Engineer: What is the target?

Analyst: Sigma-70 from Eubacteriales, or possibly one domain of it, a subunit that directs bacterial RNA polymerase to promoters. The site is a largely helical surface mixing hydrophobic and polar side chains.

Engineer: The target sequence is: MIDTIEKIKQGDLKAFEILFNEYKDKAFKTAYLITHNKDISEDIVQETFTACYLNIKKLKHPEYFKTWFYKILTRNAWKYSAKLKQEVAIDNIYDKVEEINFKNTQHNIEYFDNPTLNEEIKKLNINLQTTLILYYYNELTVKEIAKVMQCFEGTVKSRLHTARNKLKNALAENNFFMEGL

The starting antibody Fv is: VH: EVQLQESGPSLVKPSQTLSLTCSVTGDSLSSRQLSWIRKFPGNKLEYMGYIFLFDFTGYHPSLKSRISITRDTSKNQHYLQLSSVTTEDTATYYCANLRLEYWGEGTLVTVSA VL: DIVLTQSPATLSVTPGDSVSLSCRASQSVGSALHWYQQKSHESPRLLIKYEDELESGIPSRFSGSGSGTDFTLSINSVETEDFGMYFCQQSYSALATFGGGTKLEIK

Structure prediction before any mutation:
Amino acid sequence: MIDTIEKIKQGDLKAFEILFNEYKDKAFKTAYLITHNKDISEDIVQETFTACYLNIKKLKHPEYFKTWFYKILTRNAWKYSAKLKQEVAIDNIYDKVEEINFKNTQHNIEYFDNPTLNEEIKKLNINLQTTLILYYYNELTVKEIAKVMQCFEGTVKSRLHTARNKLKNALAENNFFMEGL
Amino acid sequence: EVQLQESGPSLVKPSQTLSLTCSVTGDSLSSRQLSWIRKFPGNKLEYMGYIFLFDFTGYHPSLKSRISITRDTSKNQHYLQLSSVTTEDTATYYCANLRLEYWGEGTLVTVSA
Amino acid sequence: DIVLTQSPATLSVTPGDSVSLSCRASQSVGSALHWYQQKSHESPRLLIKYEDELESGIPSRFSGSGSGTDFTLSINSVETEDFGMYFCQQSYSALATFGGGTKLEIK
Repeated sequence: MIDTIEKIKQGDLKAFEILFNEYKDKAFKTAYLITHNKDISEDIVQETFTACYLNIKKLKHPEYFKTWFYKILTRNAWKYSAKLKQEVAIDNIYDKVEEINFKNTQHNIEYFDNPTLNEEIKKLNINLQTTLILYYYNELTVKEIAKVMQCFEGTVKSRLHTARNKLKNALAENNFFMEGL
Repeated sequence: EVQLQESGPSLVKPSQTLSLTCSVTGDSLSSRQLSWIRKFPGNKLEYMGYIFLFDFTGYHPSLKSRISITRDTSKNQHYLQLSSVTTEDTATYYCANLRLEYWGEGTLVTVSA
Repeated sequence: DIVLTQSPATLSVTPGDSVSLSCRASQSVGSALHWYQQKSHESPRLLIKYEDELESGIPSRFSGSGSGTDFTLSINSVETEDFGMYFCQQSYSALATFGGGTKLEIK
């Protein structure tokens, strides 16, 4: 991926398509887990990749692309979440059960396909929710999440602890199946 | 060298649809992605929207219900449509590459009865 | 949406003066802030990209500085050709926005 980033900085369009195909499915799922809306998530992904294209020349160290990308993605997702809060009602703005074609790529992804788990995550405040998603779904380290969310590592650890405890209690009441959280 | 040239009517009546074309030469990337910008009387610039790779588009929120940006890569042309125009849409319209590094000459469109 | 506020609206100077134009963003845009010049009957011309990078062909008397929310375009020893409108523009979001502009005019 580092070579791909350098080629994109030089204007290589095919390198950008490789980057897009590598990140698009995880980016969409991350946005969907935060906003719970398909159309909004498509907008977030579009805006994130467009902003990446516009600004990738300023990314001095390609090895930091992942945190840089998720910083843009989470900021866009939070922008739309704040907009949702400003509306009088959120009725019909969240998707009901909908067939969304997520690619399963890693050992934690099946947790985030479970509707029961998603409903419990949805109840968390945005900071706990985002921290949990970045850590377990996107597999970012605590240090990387601290950079993405612009907070101290201690804050990330505290948020993970709180989020895990809230989910554990709720899932124990609803036939908990999330081992290893 | 990249060259961008706007074309279309200079006078449009209120309630009609404004249609502009941007012709691109000398750059395969600008044949696939482009921005539209307008300058109002009083020297205020407004970014209207873009078309990006993968047919992604983004529009200024105040225009979202009336704007369409499309392209025909076989003709190296991009199109702006703005419906239900009013005199407040009188402006000089520009196309530019996505990063706004090089701009067309602009075309003045007056909306008047 | 990211609002860019430019000040002053008009700046009257004598050729040879050094000036600074301000652009303030409603939220941090990192270094994704660009500066344009537009003279009468011309298209906007990119001067500075990404806060402080001088565009090829632009005189070295132009420079940019700042970061985050506060940005400055500086012109060292204004020349008669420099009079016109100056705009800042952000690319932090996919949907660009422009500042309201500063008119640089002869005193």

How do we compare mutants?

Analyst: Each is judged against the parent, the best design so far. All structures and outcomes are computed predictions, not measurements. Numbering is sequential along each chain, and residues not marked heavy or light are the target's.

Engineer: What does light S28Y do?

Analyst: It ranks about level with the parent and is not kept. Neither serine nor tyrosine at this CDR-L1 position makes steady contact with the target.

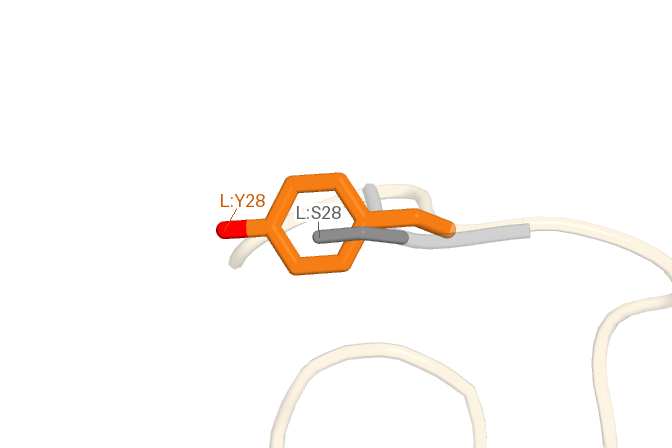
Light S28Y, with no target residue close enough to draw; close-ups show old side chains gray, new ones orange and target residues blue. Dashes in these pictures mark polar contacts in a single prediction; a bond that most other predictions lack is treated as absent in the text.

Engineer: And heavy F52G/T57S?

Analyst: The pair ranks far lower, with no reliable pose. In the parent's CDR-H2, heavy F52 lies against F16, T50 and Y53, while heavy T57 makes a backbone hydrogen bond to Q46. Losing the ring seems costlier, since serine retains the backbone, but this mutant cannot separate the two.

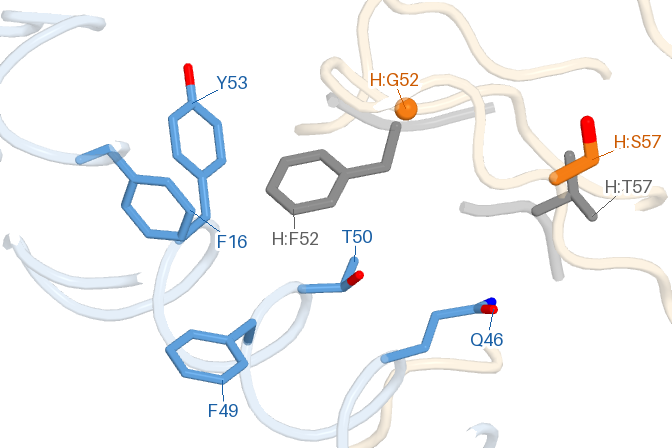
Heavy F52G/T57S overlaid on the parent's pose, with F16, Q46, T50 and Y53.

Engineer: What about light A94G?

Analyst: It is predicted to bind much more weakly. Light A94, in CDR-L3, rests against E47 and T50. Glycine removes that methyl group and probably loosens the loop, and no dependable pose remains.

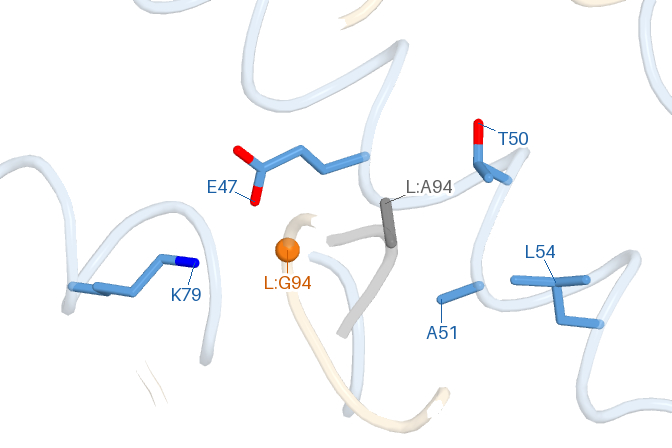
Light A94G with E47, T50, A51 and L54.

Engineer: Heavy Y50T?

Analyst: That is predicted to destabilize the complex greatly, leaving its arrangement uncertain. Heavy Y50, in CDR-H2, hydrogen-bonds to Q46 and covers T50. Threonine has a hydroxyl too, but is probably too short for either job.

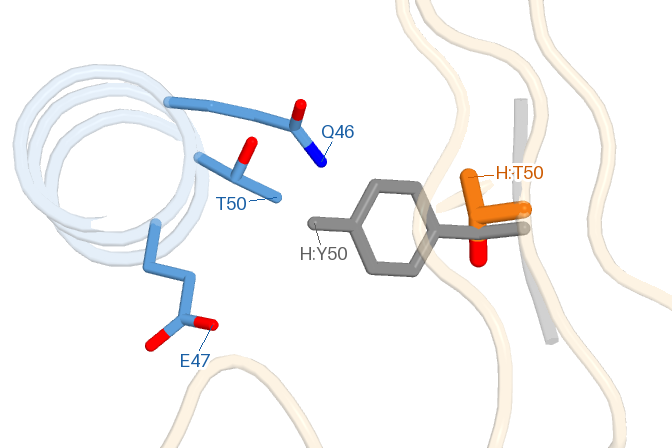
Heavy Y50T overlaid on the parent's pose, with Q46, E47 and T50.

Engineer: How does heavy F52V fare?

Analyst: It ranks far lower, without a trustworthy pose. This isolates heavy F52: valine is hydrophobic, but apparently cannot span F16, T50 and Y53 as the ring does.

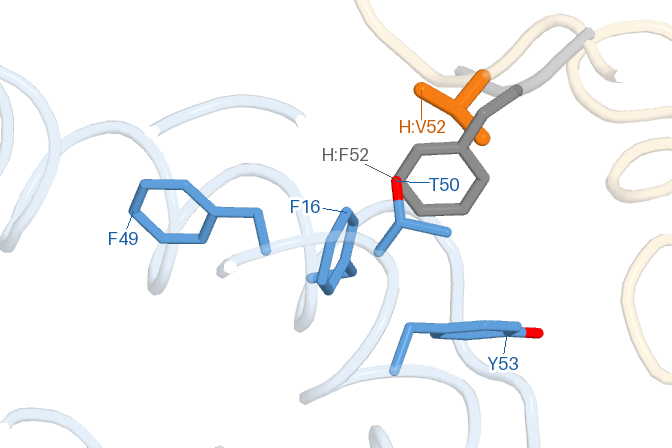
Heavy F52V with F16, F49, T50 and Y53.

Engineer: And light Y50L?

Analyst: Predicted binding is weaker. Light Y50, in CDR-L2, hydrogen-bonds to the L54 backbone and leans on K58. Leucine touches K57 and K58 but cannot make that bond. The salt bridge from light E53 to K58 also goes, and light K49 nears the like-charged K57. A new backbone hydrogen bond between light Y92 and R75 apparently does not compensate.

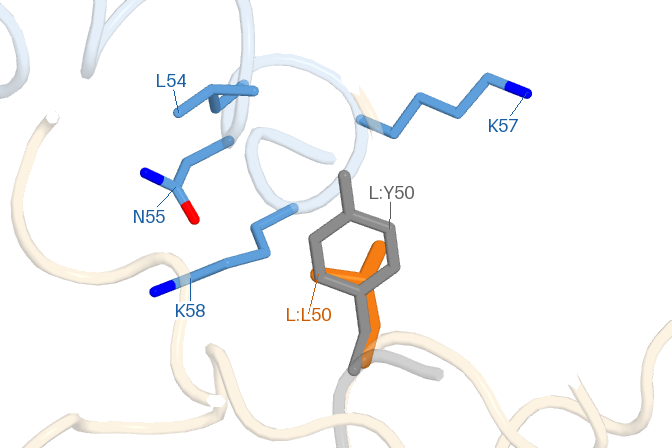
Light Y50L with L54, N55, K57 and K58.

Engineer: What happens with heavy L98Y and light S28V together?

Analyst: They rank far lower and give no reliable pose. Heavy L98, in CDR-H3, nestles against Y53 and L54, where tyrosine may be too bulky. Light S28 makes no steady contact and tolerates tyrosine, so the heavy mutation is the likelier cause, though unproven.

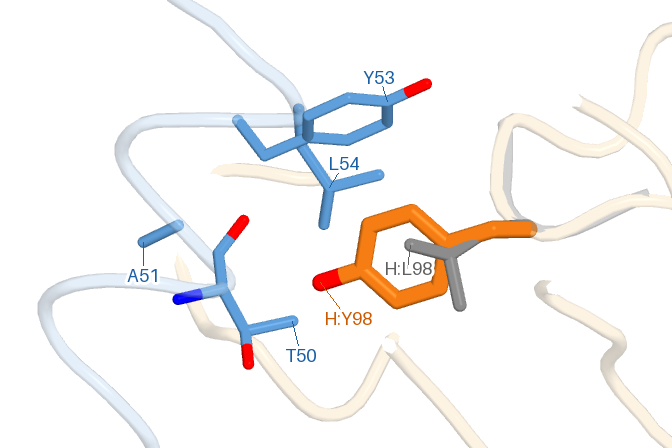
Heavy L98Y overlaid on the parent's pose, with T50, A51, Y53 and L54.

Engineer: Heavy L53P with light S91E?

Analyst: Much weaker binding is predicted, and the pose is unresolved. Heavy L53 contacts L13 and F16, while light S91 touches L54 and hydrogen-bonds to N55 through backbone and side chain. Proline might distort CDR-H2, and glutamate might crowd a charge into the CDR-L3 contact. Either could be responsible.

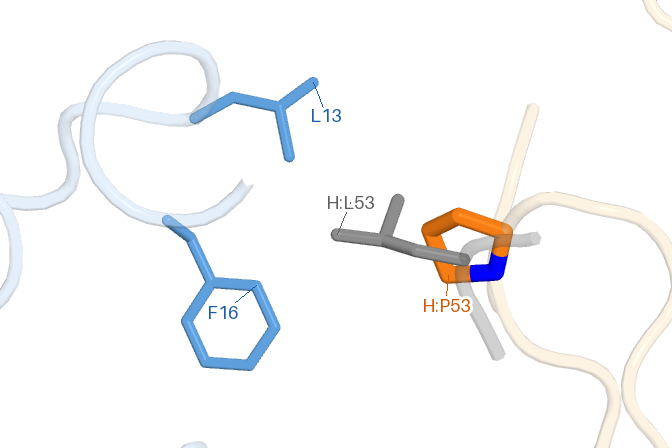
Heavy L53P overlaid on the parent's pose, with L13 and F16.

Engineer: What about light S91L/A94S?

Analyst: This mutant ranks far lower, with no settled pose. Leucine lacks the hydroxyl that light S91 offers N55, and serine makes light position 94 more polar where alanine meets E47 and T50. Their effects cannot be separated.

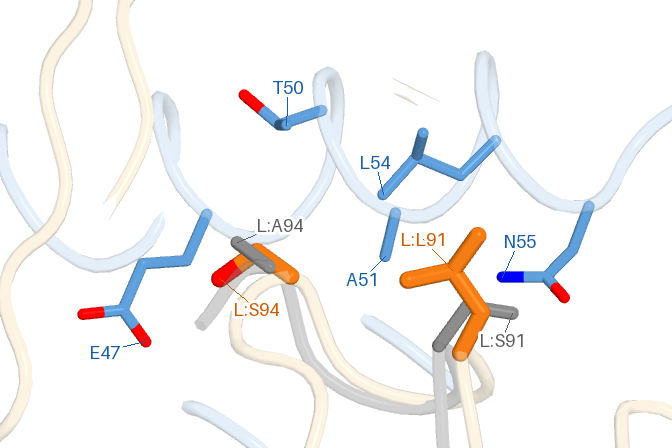
Light S91L/A94S with E47, T50, A51, L54 and N55.

Engineer: And light S91N?

Analyst: It is predicted to destabilize the complex. Asparagine keeps the L54 contact and the backbone bond to N55, but loses the side-chain bond. Heavy Y50 and heavy T57 also lose their bonds to Q46, suggesting that a larger residue here shifts the fit.

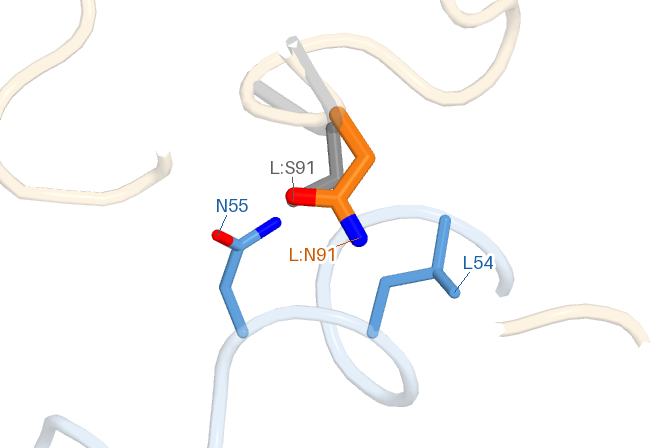
Light S91N with L54 and N55.

Engineer: Heavy L98S?

Analyst: It ranks far lower, and no dependable pose emerges. Small, polar serine presumably cannot replace leucine's hydrophobic contact with Y53 and L54.

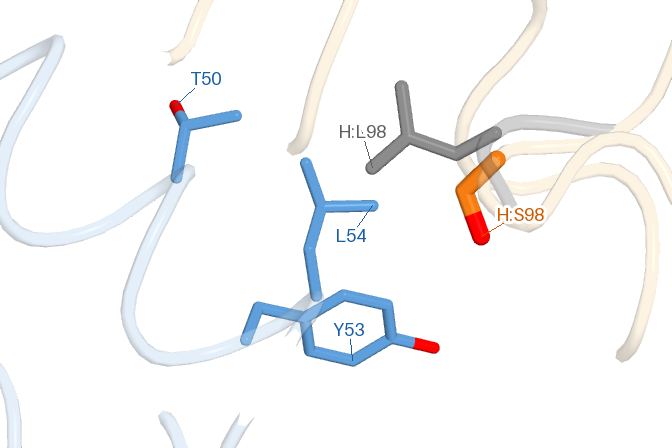
Heavy L98S overlaid on the parent's pose, with T50, Y53 and L54.

Engineer: What does heavy L29K do?

Analyst: It is predicted to bind more tightly and becomes the parent. In CDR-H1, leucine sits against L13, whereas lysine only grazes G11, D12 and L13. Its positive charge may suit D12, but no salt bridge appears, so the contacts leave the gain unexplained.

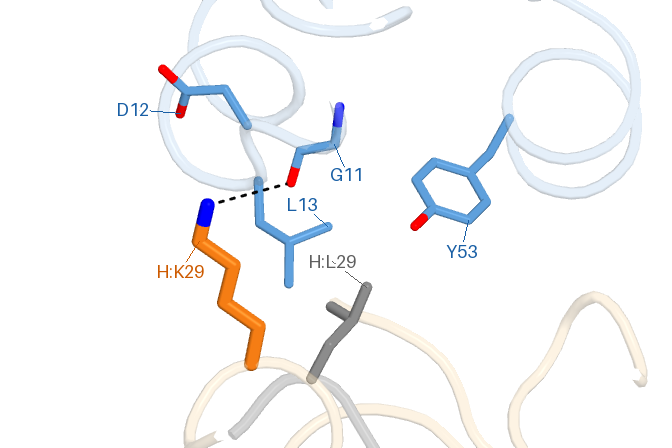
Heavy L29K with G11, D12, L13 and Y53.

Engineer: And light G30D?

Analyst: This ranks higher and is carried forward with heavy L29K. Neither residue at this CDR-L1 position steadily touches the target. Loop stiffening or longer-range electrostatics might contribute, but that is conjecture.

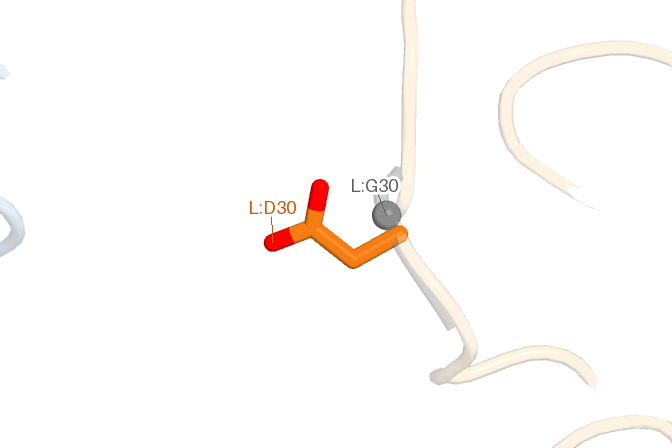
Light G30D, with no target residue close enough to draw.

Engineer: How about light S93D?

Analyst: Predicted binding is essentially unchanged, so the parent stays. Serine in this CDR-L3 position brushes L54. Aspartate also skims R75 and K79, but forms no salt bridge with either.

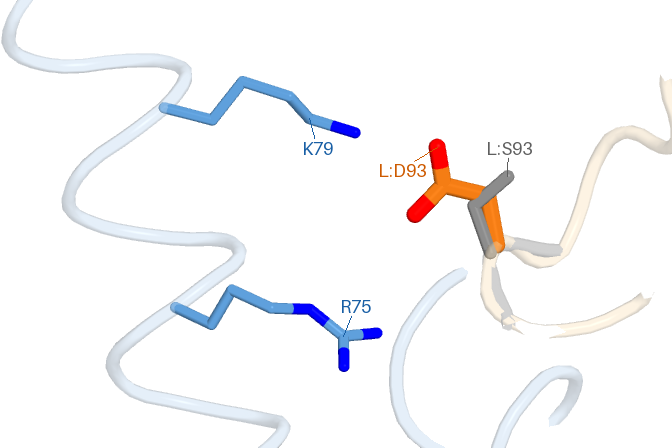
Light S93D with R75 and K79.

Engineer: Heavy R32E with light A94P?

Analyst: Together they are predicted to stabilize the complex, and both are kept. Proline retains the E47 and T50 contacts, adds A51 and may stiffen CDR-L3. In CDR-H1, glutamate trades arginine's salt bridge with E17 for a like-charge pairing, which looks unfavorable, but neither mutation is tested alone.

Elsewhere, heavy Y50 and heavy T57 regain bonds to Q46 that this parent lacks, and heavy R99 bonds to the I8 backbone. Light E53 loses its salt bridge with K58, and light Y92 lets go of R75.

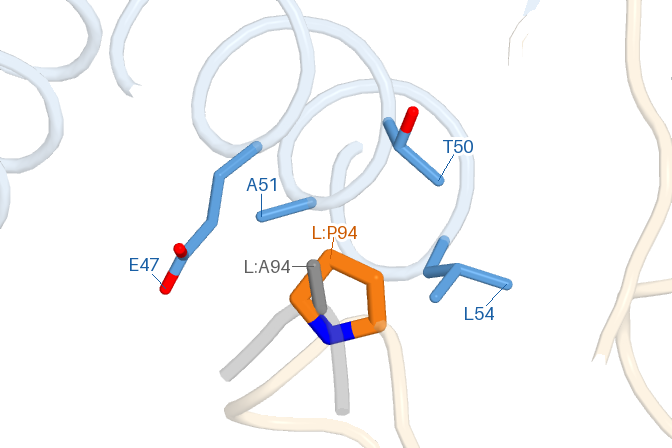
Light A94P with E47, T50, A51 and L54.

Engineer: Which design is best overall?

Analyst: The one with heavy L29K/R32E and light G30D/A94P. It ranks far higher than the start, with a confidently predicted interface. Its sequence is: VH: EVQLQESGPSLVKPSQTLSLTCSVTGDSKSSEQLSWIRKFPGNKLEYMGYIFLFDFTGYHPSLKSRISITRDTSKNQHYLQLSSVTTEDTATYYCANLRLEYWGEGTLVTVSA VL: DIVLTQSPATLSVTPGDSVSLSCRASQSVDSALHWYQQKSHESPRLLIKYEDELESGIPSRFSGSGSGTDFTLSINSVETEDFGMYFCQQSYSPLATFGGGTKLEIK

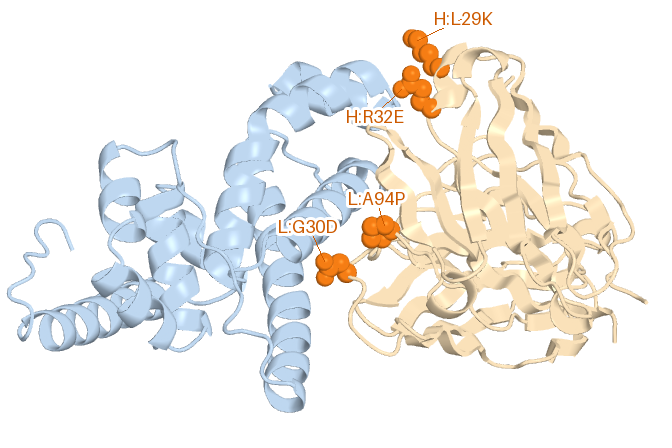
The final complex, target pale blue and binder pale orange, with side chains that differ from the start as orange spheres.

Engineer: So what does this target want?

Analyst: The predictions favor an aromatic ring at heavy 52 against F16, T50 and Y53, and a medium hydrophobic residue at heavy 98 against Y53 and L54. Heavy L53, F54 and F56 extend that cover across L13, F16 and F20, though none is tested alone.

They also favor tyrosine at heavy 50 for Q46, tyrosine at light 50 for the L54 backbone, and a small serine at light 91 for N55. Light 94 suits a compact nonpolar side chain: alanine, or proline as tested alongside heavy E32. At the rim, lysine at heavy 29 and aspartate at light 30 are favored for unclear reasons.

They argue against shrinking the central hydrophobic residues, replacing those two tyrosines with shorter side chains, enlarging light 91 or putting glycine at light 94.